User: The target is a DUF2187 domain-containing protein from Loigolactobacillus.

Target sequence: MFMAIEVGNLVRCKANGNMEADFSGTVEKVYENSALIAVTEYDEKDNMNIEDLQHKVIISLTKMKPIKAQK

Starting nanobody, numbered sequentially along the chain: QVQLVESGGGLVQAGGSLRLSCAASGNISSRYVMGWYRQTPGSQRELVATIVMRRGGPAGNTNYVDSVKGRFTISGDNAKNTVYLQMSSLKPEDTAVYYCNLLQRSSSGDEVYAYWGQGTQVTVSS

Folding the sequences together gives this model.
């Protein structure tokens, strides 16, 4: 793996069964093959999904990548 | 292409209050997310609060880390691209550098860009 995902990282995540579009958030917990994401950036089509999930999504580590800070 | 200017940090007694401000300028899209993160030495940045910002609309959905719920309030002025963090009932555990963050998507939607402010120190003494 090029870079490990750690608590506190900002990540962009691919849509999964719980979210209709890609989303972004902050890693809250890391598990063996997945992570709990506190979702902060999401498409309006997921407004109800985010409410139902209370802004938390567990998603595979293979479906996320770090967001790089812009200068 | 986007600049964030933070203010409002300082030294305060436990139980006290502070209000942080962050103004965004530059190439800002019609819908974006602003937020506050905090960091102590030797630790990763921790999410504190976020708010969905939208040109021409009211402030959008907010989200908070559990440890600040009921004590901190994030709000936004969409006309000024500015967010505020009202911090009340402050505890020594809230001592950290607080960073403003802005997340917005590229026009294609394929990329998310993250911008950070310089940080402002909040110190809560007992």
């Amino acid at each position: 793996m090029f870079m490990a995902i750690e608590v506190g990282n900002l990540v962009r995540c691919k849509a999964n069964g719980n979210m209709e579009a890609d989303f972004s958030g902050t890693v809250e917990k890391v598990y063996e093959n997945s992570a709990l994401i506190a979702v902060t950036e999401y498409d309006e089509k997921d407004n109800m999904n985010i409410e139902d999930l209370q802004h938390k999504v567990i998603i595979s580590l293979t479906k996320m990548k770090p967001i790089k800070a812009q200068k | 292409q986007v600049q964030l200017v933070e203010s409002g940090g300082g030294l305060v007694q436990a139980g006290g209050s502070l209000r942080l401000s962050c103004a965004a300028s530059g190439n800002i899209s019609s819908r974006y997310v602003m937020g506050w993160y905090r960091q102590t030495p030797g630790s990763q940045r921790e999410l504190v609060a976020t708010i969905v910002m939208r040109r021409g609309g009211p402030a959008g959905n907010t989200n908070y880390v559990d440890s600040v719920k009921g004590r901190f309030t994030i709000s936004g002025d969409n006309a000024k691209n500015t967010v505020y963090l009202q911090m009340s009932s402050l505890k020594p555990e809230d001592t950290a550098v607080y960073y403003c963050n802005l997340l917005q998507r590229s026009s294609s939607g394929d990329e998310v860009y993250a911008y950070w402010g310089q940080g402002t120190q909040v110190t809560v003494s007992s």

Model: All structures and binding effects here are computed estimates that only experiments could confirm.

User: Does swapping the binder's glycine 109 to methionine disrupt association with the target?

Model: No, association is predicted to improve. In CDR3, Gly109 makes a backbone hydrogen bond to the target's Arg12, whereas Met109 only grazes that residue, so the contacts don't explain the gain. This variant becomes the parent sequence.

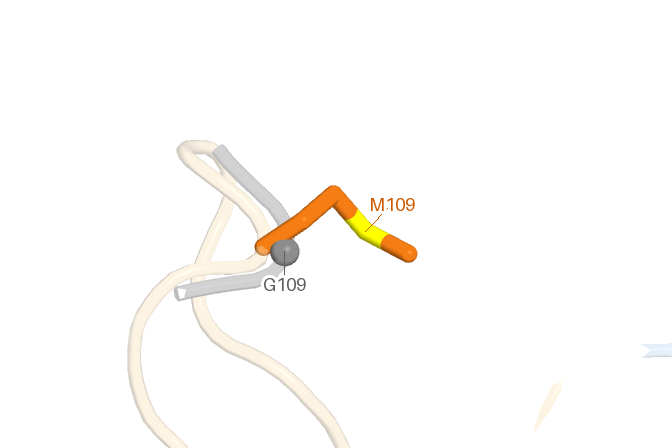
Glycine 109 to methionine, with the old side chain gray and the new one orange; target residues, blue in close-ups, are too distant to appear here. Each close-up shows one of several predicted models, with close polar atoms joined by dashes; the discussion ignores those that don't recur across predictions.

User: Do asparagine 101 to valine, arginine 105 to methionine and tyrosine 113 to histidine together sacrifice binding strength?

Model: Yes, predicted strength falls sharply, and no reliable bound arrangement emerges. In the parent's CDR3, Asn101 brushes the target's Leu10, Tyr113 rests against its Gln70, and Arg105 forms a salt bridge with its Glu41. Losing that charge pair is a plausible cause, but the swaps aren't separated.

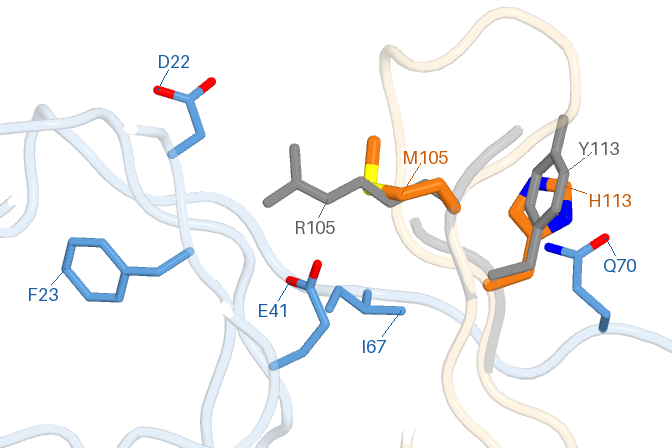
Arginine 105 to methionine and tyrosine 113 to histidine, overlaid on the parent's pose near target Asp22, Glu41 and Gln70.

User: How would you classify binding after valine 33 to threonine plus leucine 103 to methionine: increased, decreased or unchanged?

Model: About unchanged, by prediction. In CDR1, Val33 lies against the target's Thr40 and Glu41, while Thr33 touches only Thr40 and hydrogen-bonds to its backbone. In CDR3, Met103 settles against target Leu10 and Glu41, which Leu103 only skims. The binder's Val52 gains contact with target Tyr42, but its Arg31 loses a salt bridge to target Glu44. Gains and losses may cancel, and the parent sequence stays.

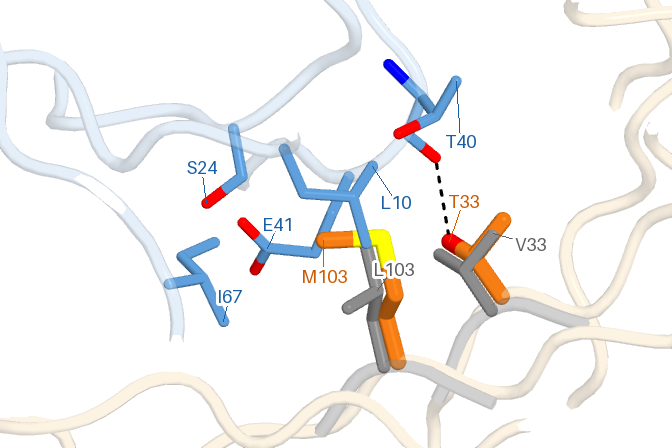
Leucine 103 to methionine and valine 33 to threonine, with target Leu10, Thr40 and Glu41.

User: Are asparagine 101 to phenylalanine and leucine 103 to phenylalanine tolerated without loss of affinity?

Model: No, much of the predicted affinity is lost, and the binder has no dependable placement. Both original residues lightly touch the target's Leu10, and Leu103 also borders its Ser24, Thr40 and Glu41. Two rigid rings may be too bulky against these strands.

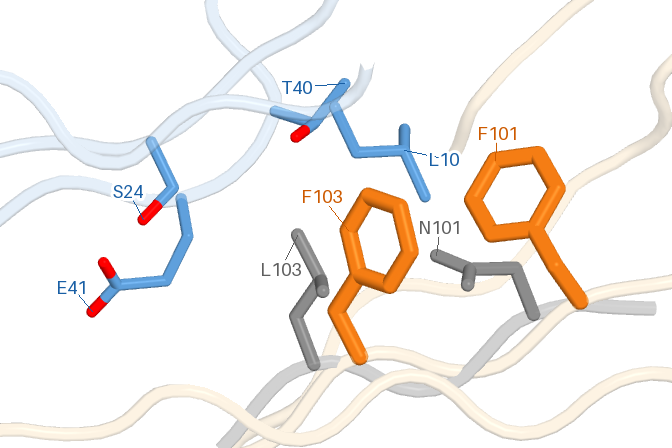
Phenylalanine replacing leucine 103 and asparagine 101, beside target Leu10, Ser24, Thr40 and Glu41.

User: Is arginine 105 to asparagine an upgrade over the parent sequence?

Model: No, it's a large predicted downgrade, leaving the bound position uncertain. Arg105 reaches the target's Asp22 backbone with a hydrogen bond and lies along its Glu41, forming the salt bridge. Asparagine is short and neutral, so it probably cannot do both jobs. This swap alone suffices for a collapse like the one seen with Met105.

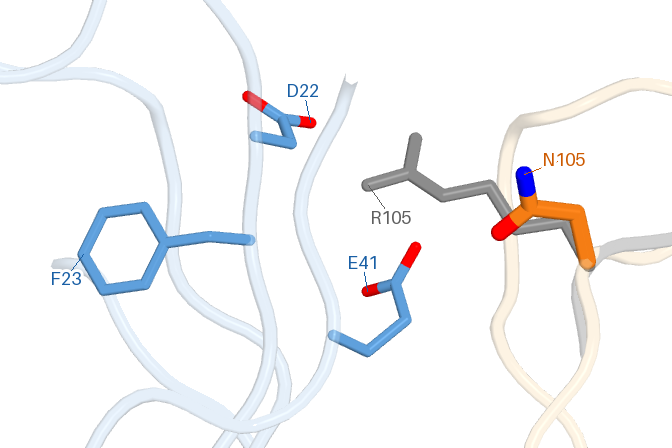
Arginine 105 to asparagine, overlaid on the parent's pose beside target Asp22, Phe23 and Glu41.

User: Does valine 112 to proline give better affinity than the parent sequence has?

Model: No, computed affinity is far poorer. Like valine, Pro112 in CDR3 sits against the target's Arg12 and Ile67. The binder's Leu103 gains contact with target Ile67 and its Ala114 a backbone hydrogen bond with target Lys68, while its Gln1 loses a bond to target Lys71. These shifts hardly explain so large a drop, though proline may strain the loop's backbone.

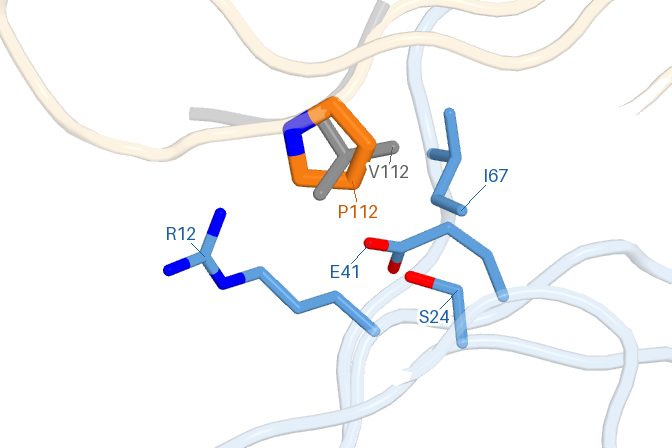
Valine 112 to proline, with target Arg12 and Ile67.

User: Does leucine 103 to arginine disrupt association?

Model: Yes, severely in the prediction, with no trustworthy complex. The target's Glu41 might seem a partner for arginine, but Leu103 also borders the target's hydrophobic Leu10. A long, charged side chain probably fits poorly there.

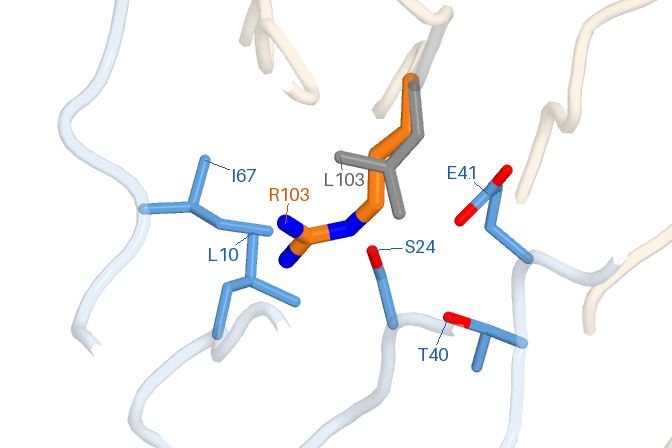
Leucine 103 to arginine, overlaid on the parent's pose among target Leu10, Ser24, Thr40 and Glu41.

User: Does leucine 103 to phenylalanine, on its own, sacrifice binding strength?

Model: Yes, predicted strength drops steeply, and the docking is again uncertain, even with Asn101 intact. Leucine's light contact with target Leu10, Ser24, Thr40 and Glu41 apparently doesn't mean there is room for a ring. Since flexible methionine is accommodated, shape seems to matter as well as hydrophobicity.

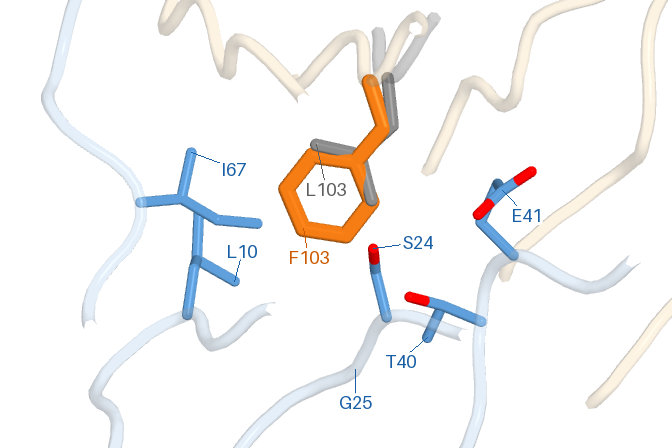
Leucine 103 to phenylalanine, near target Leu10, Ser24, Thr40 and Glu41.

User: Is binding increased, decreased or unchanged by arginine 31 to leucine with valine 52 to leucine?

Model: Decreased, according to the prediction. Arg31 in CDR1 hydrogen-bonds to the target's Tyr42 backbone and pairs with its Glu44, and Val52 in CDR2 grazes that Tyr42. Neither leucine keeps a stable contact. The binder also loses its Arg54 salt bridge to target Glu44 and its Gln1 bond to target Lys71, though Leu103 moves against target Leu10. Releasing the acidic Glu44 loop is a likely cost.

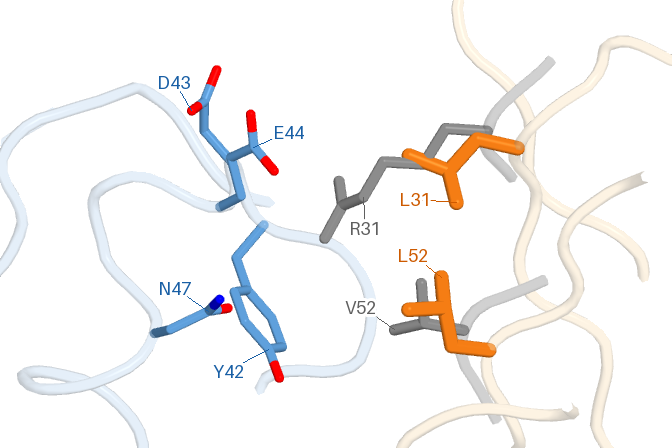
Leucine replacing arginine 31 and valine 52, near target Tyr42, Asp43 and Glu44.

User: Are tyrosine 113 to leucine, alanine 114 to tyrosine and tyrosine 115 to leucine tolerated together?

Model: No, predicted affinity is badly reduced, and no convincing binding mode remains. This CDR3 stretch holds the target's Gln70, with both tyrosines against it and Ala114 bonded to it backbone to backbone. A large residue at 114 could prevent that close approach, but any of the swaps might contribute.

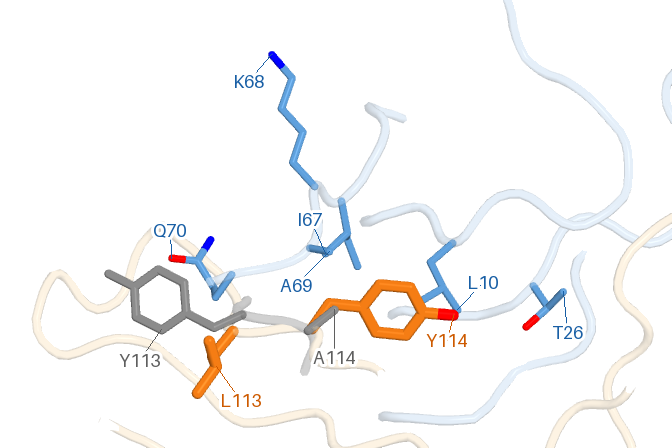
Alanine 114 to tyrosine and tyrosine 113 to leucine, overlaid on the parent's pose along target Ile67 to Gln70.

User: Is leucine 103 to arginine with tyrosine 113 to aspartate an upgrade?

Model: No, it's a major predicted downgrade, without a well-defined complex. Charges replace Leu103 beside the target's Leu10 and Tyr113 against its Gln70. Arg103 is already damaging alone, so this says little about Asp113 except that it offers no rescue.

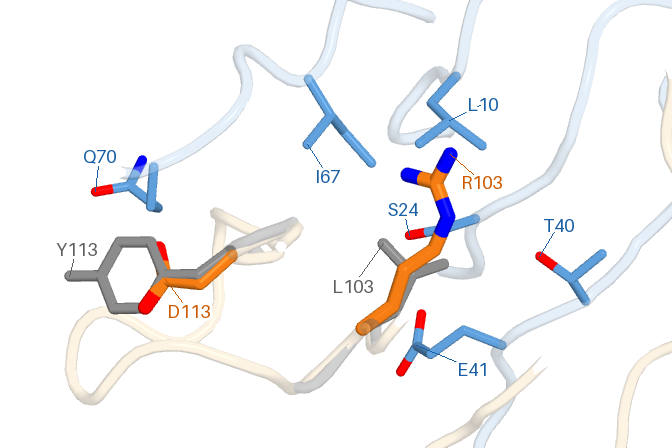
Leucine 103 to arginine and tyrosine 113 to aspartate, overlaid on the parent's pose near target Leu10, Glu41 and Gln70.

User: Do threonine 50 to serine and leucine 103 to methionine give better affinity than the parent sequence has?

Model: Yes, modelled affinity is better. Ser50 in CDR2 keeps threonine's contact with the target's Thr40, and Met103 lies against target Leu10 where leucine only brushes it. The binder's Val52 gains contact with target Tyr42, while its Gln1 loses the bond to target Lys71. Methionine's unbranched chain may fit more snugly, but it brings no net gain in the earlier pairing with Thr33, so the credit goes to this pair. Both swaps enter the parent sequence.

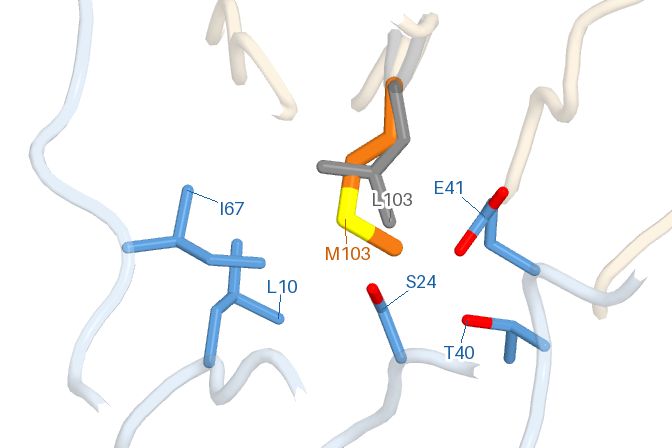
Leucine 103 to methionine, among target Leu10, Thr40, Glu41 and Ile67.

User: Do serine 50 to threonine, methionine 103 to leucine and alanine 114 to glycine disrupt association?

Model: Yes, association is predicted to weaken. Thr50 still meets the target's Thr40, and Gly114 keeps the backbone bond with its Gln70. However, Leu103 contacts target Ile67 instead of Leu10, and the binder's Val52 slips off target Tyr42. Undoing the previous pair could account for the loss, so glycine's own effect is unclear.

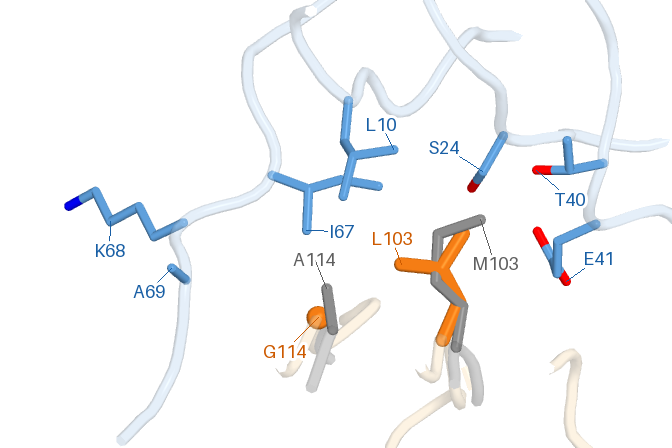
Methionine 103 to leucine and alanine 114 to glycine, with target Leu10, Ile67, Lys68 and Ala69.

User: Does alanine 114 to leucine sacrifice binding strength?

Model: Yes, a great deal of predicted strength goes, along with any clear docking position. Ala114 bonds to the target's Gln70 through its backbone, which requires the chains to lie close. Glycine preserves that bond, whereas variants with leucine or tyrosine collapse, suggesting there is room only for a small residue.

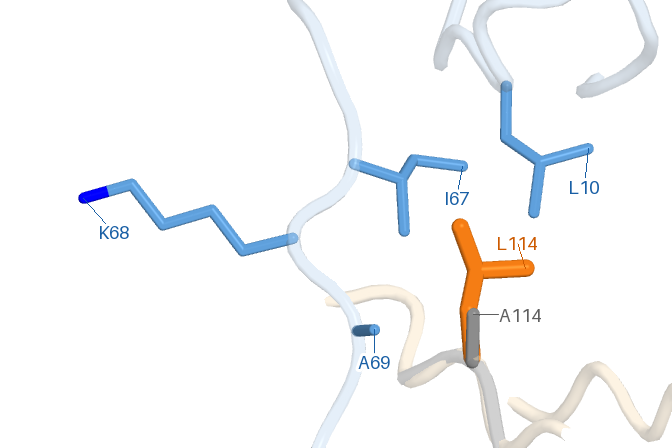
Alanine 114 to leucine, overlaid on the parent's pose near target Leu10, Ile67, Lys68 and Ala69.

User: How would you classify binding after isoleucine 28 to leucine, valine 33 to threonine and tyrosine 113 to leucine?

Model: Increased, in the prediction. Position 28 in CDR1 has no lasting target contact with either residue, and Leu113 takes over tyrosine's contact with target Gln70. Thr33, similar in shape to valine, stays against target Thr40 and Glu41 and adds a hydrogen bond to the Thr40 backbone. That bond is the visible gain, but it also appears in the earlier neutral variant, so its benefit may depend on context. All three swaps join the parent sequence.

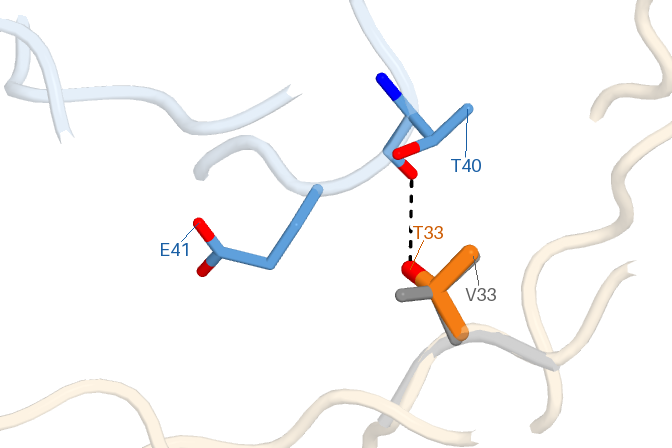
Valine 33 to threonine, beside target Thr40 and Glu41.

User: Are serine 50 to threonine, valine 52 to isoleucine and methionine 103 to leucine tolerated without loss of affinity?

Model: No, predicted affinity declines. Each position keeps its target partners: Thr40 for 50, Tyr42 for 52, and Leu10 and Glu41 for 103. The binder's Thr33 loses contact with target Glu41, so the contacts explain little. Still, both variants that restore Thr50 and Leu103 do worse, which is consistent with a preference for serine and methionine together.

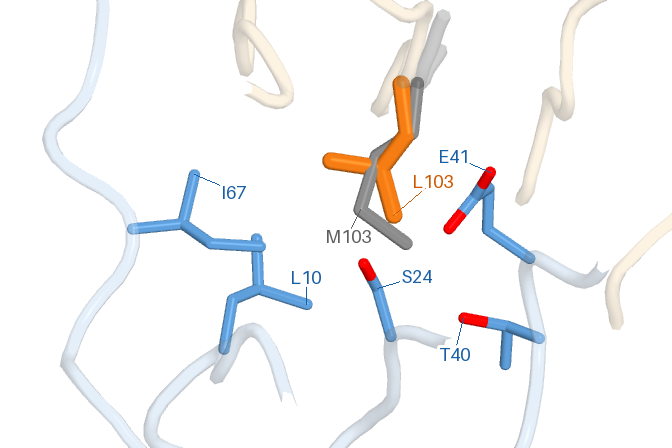
Methionine 103 to leucine, with target Leu10, Thr40 and Glu41.

User: Is glutamate 111 to arginine with leucine 113 to phenylalanine an upgrade over the parent sequence?

Model: No, it's a steep predicted downgrade, and the binder's placement becomes unreliable. Glu111 in CDR3 lies just within reach of the target's Arg12, so reversing its charge may create repulsion. Leu113 contacts target Gln70, and since tyrosine fits there too, phenylalanine seems the less likely cause, though neither swap is tried alone.

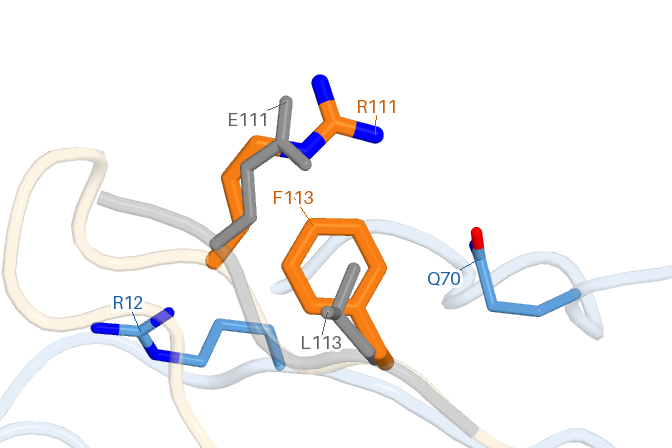
Leucine 113 to phenylalanine and glutamate 111 to arginine, overlaid on the parent's pose near target Arg12 and Gln70.

User: Which design comes out best, and what does this target want from a binder?

Model: The best is the current parent sequence, carrying Leu28, Thr33, Ser50, Met103, Met109 and Leu113. It is predicted to bind far better than the starting design, with a confidently modelled interface.

Final sequence: QVQLVESGGGLVQAGGSLRLSCAASGNLSSRYTMGWYRQTPGSQRELVASIVMRRGGPAGNTNYVDSVKGRFTISGDNAKNTVYLQMSSLKPEDTAVYYCNLMQRSSSMDEVLAYWGQGTQVTVSS

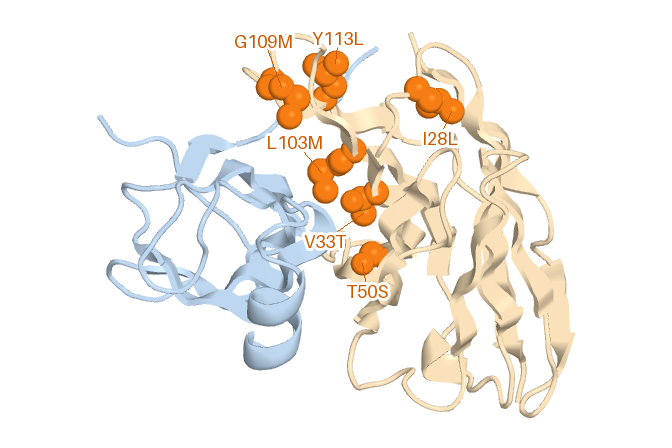
The final complex, with the target pale blue, the binder pale orange and side chains that differ from the start as orange spheres.

The predictions favor a long, positive arginine at binder position 105, reaching target Glu41 and the Asp22 backbone, and a flexible, hydrophobic methionine at 103 against target Leu10. Around target Thr40, they favor small hydroxyl-bearing residues, Thr33 and Ser50, though each arrives with other swaps. Met109 is favored for reasons the contacts don't reveal.

Along the target's Ile67 to Gln70 loop, they favor valine at binder position 112 and a small alanine at 114, flanked by Leu113 and Tyr115. The binder's Arg31 and Val52 hold the loop containing target Tyr42. Framework residues, never varied here, complete the interface, including Tyr37 and Trp116 against target Leu10, Leu47 against target Thr40, and Asn61 bonded to target Tyr42.

The predictions argue against phenylalanine or arginine at 103, losing the arginine at 105, proline at 112 and bulk at 114. Less certainly, they also disfavor removing Arg31 or placing a positive charge at 111, next to the target's Arg12.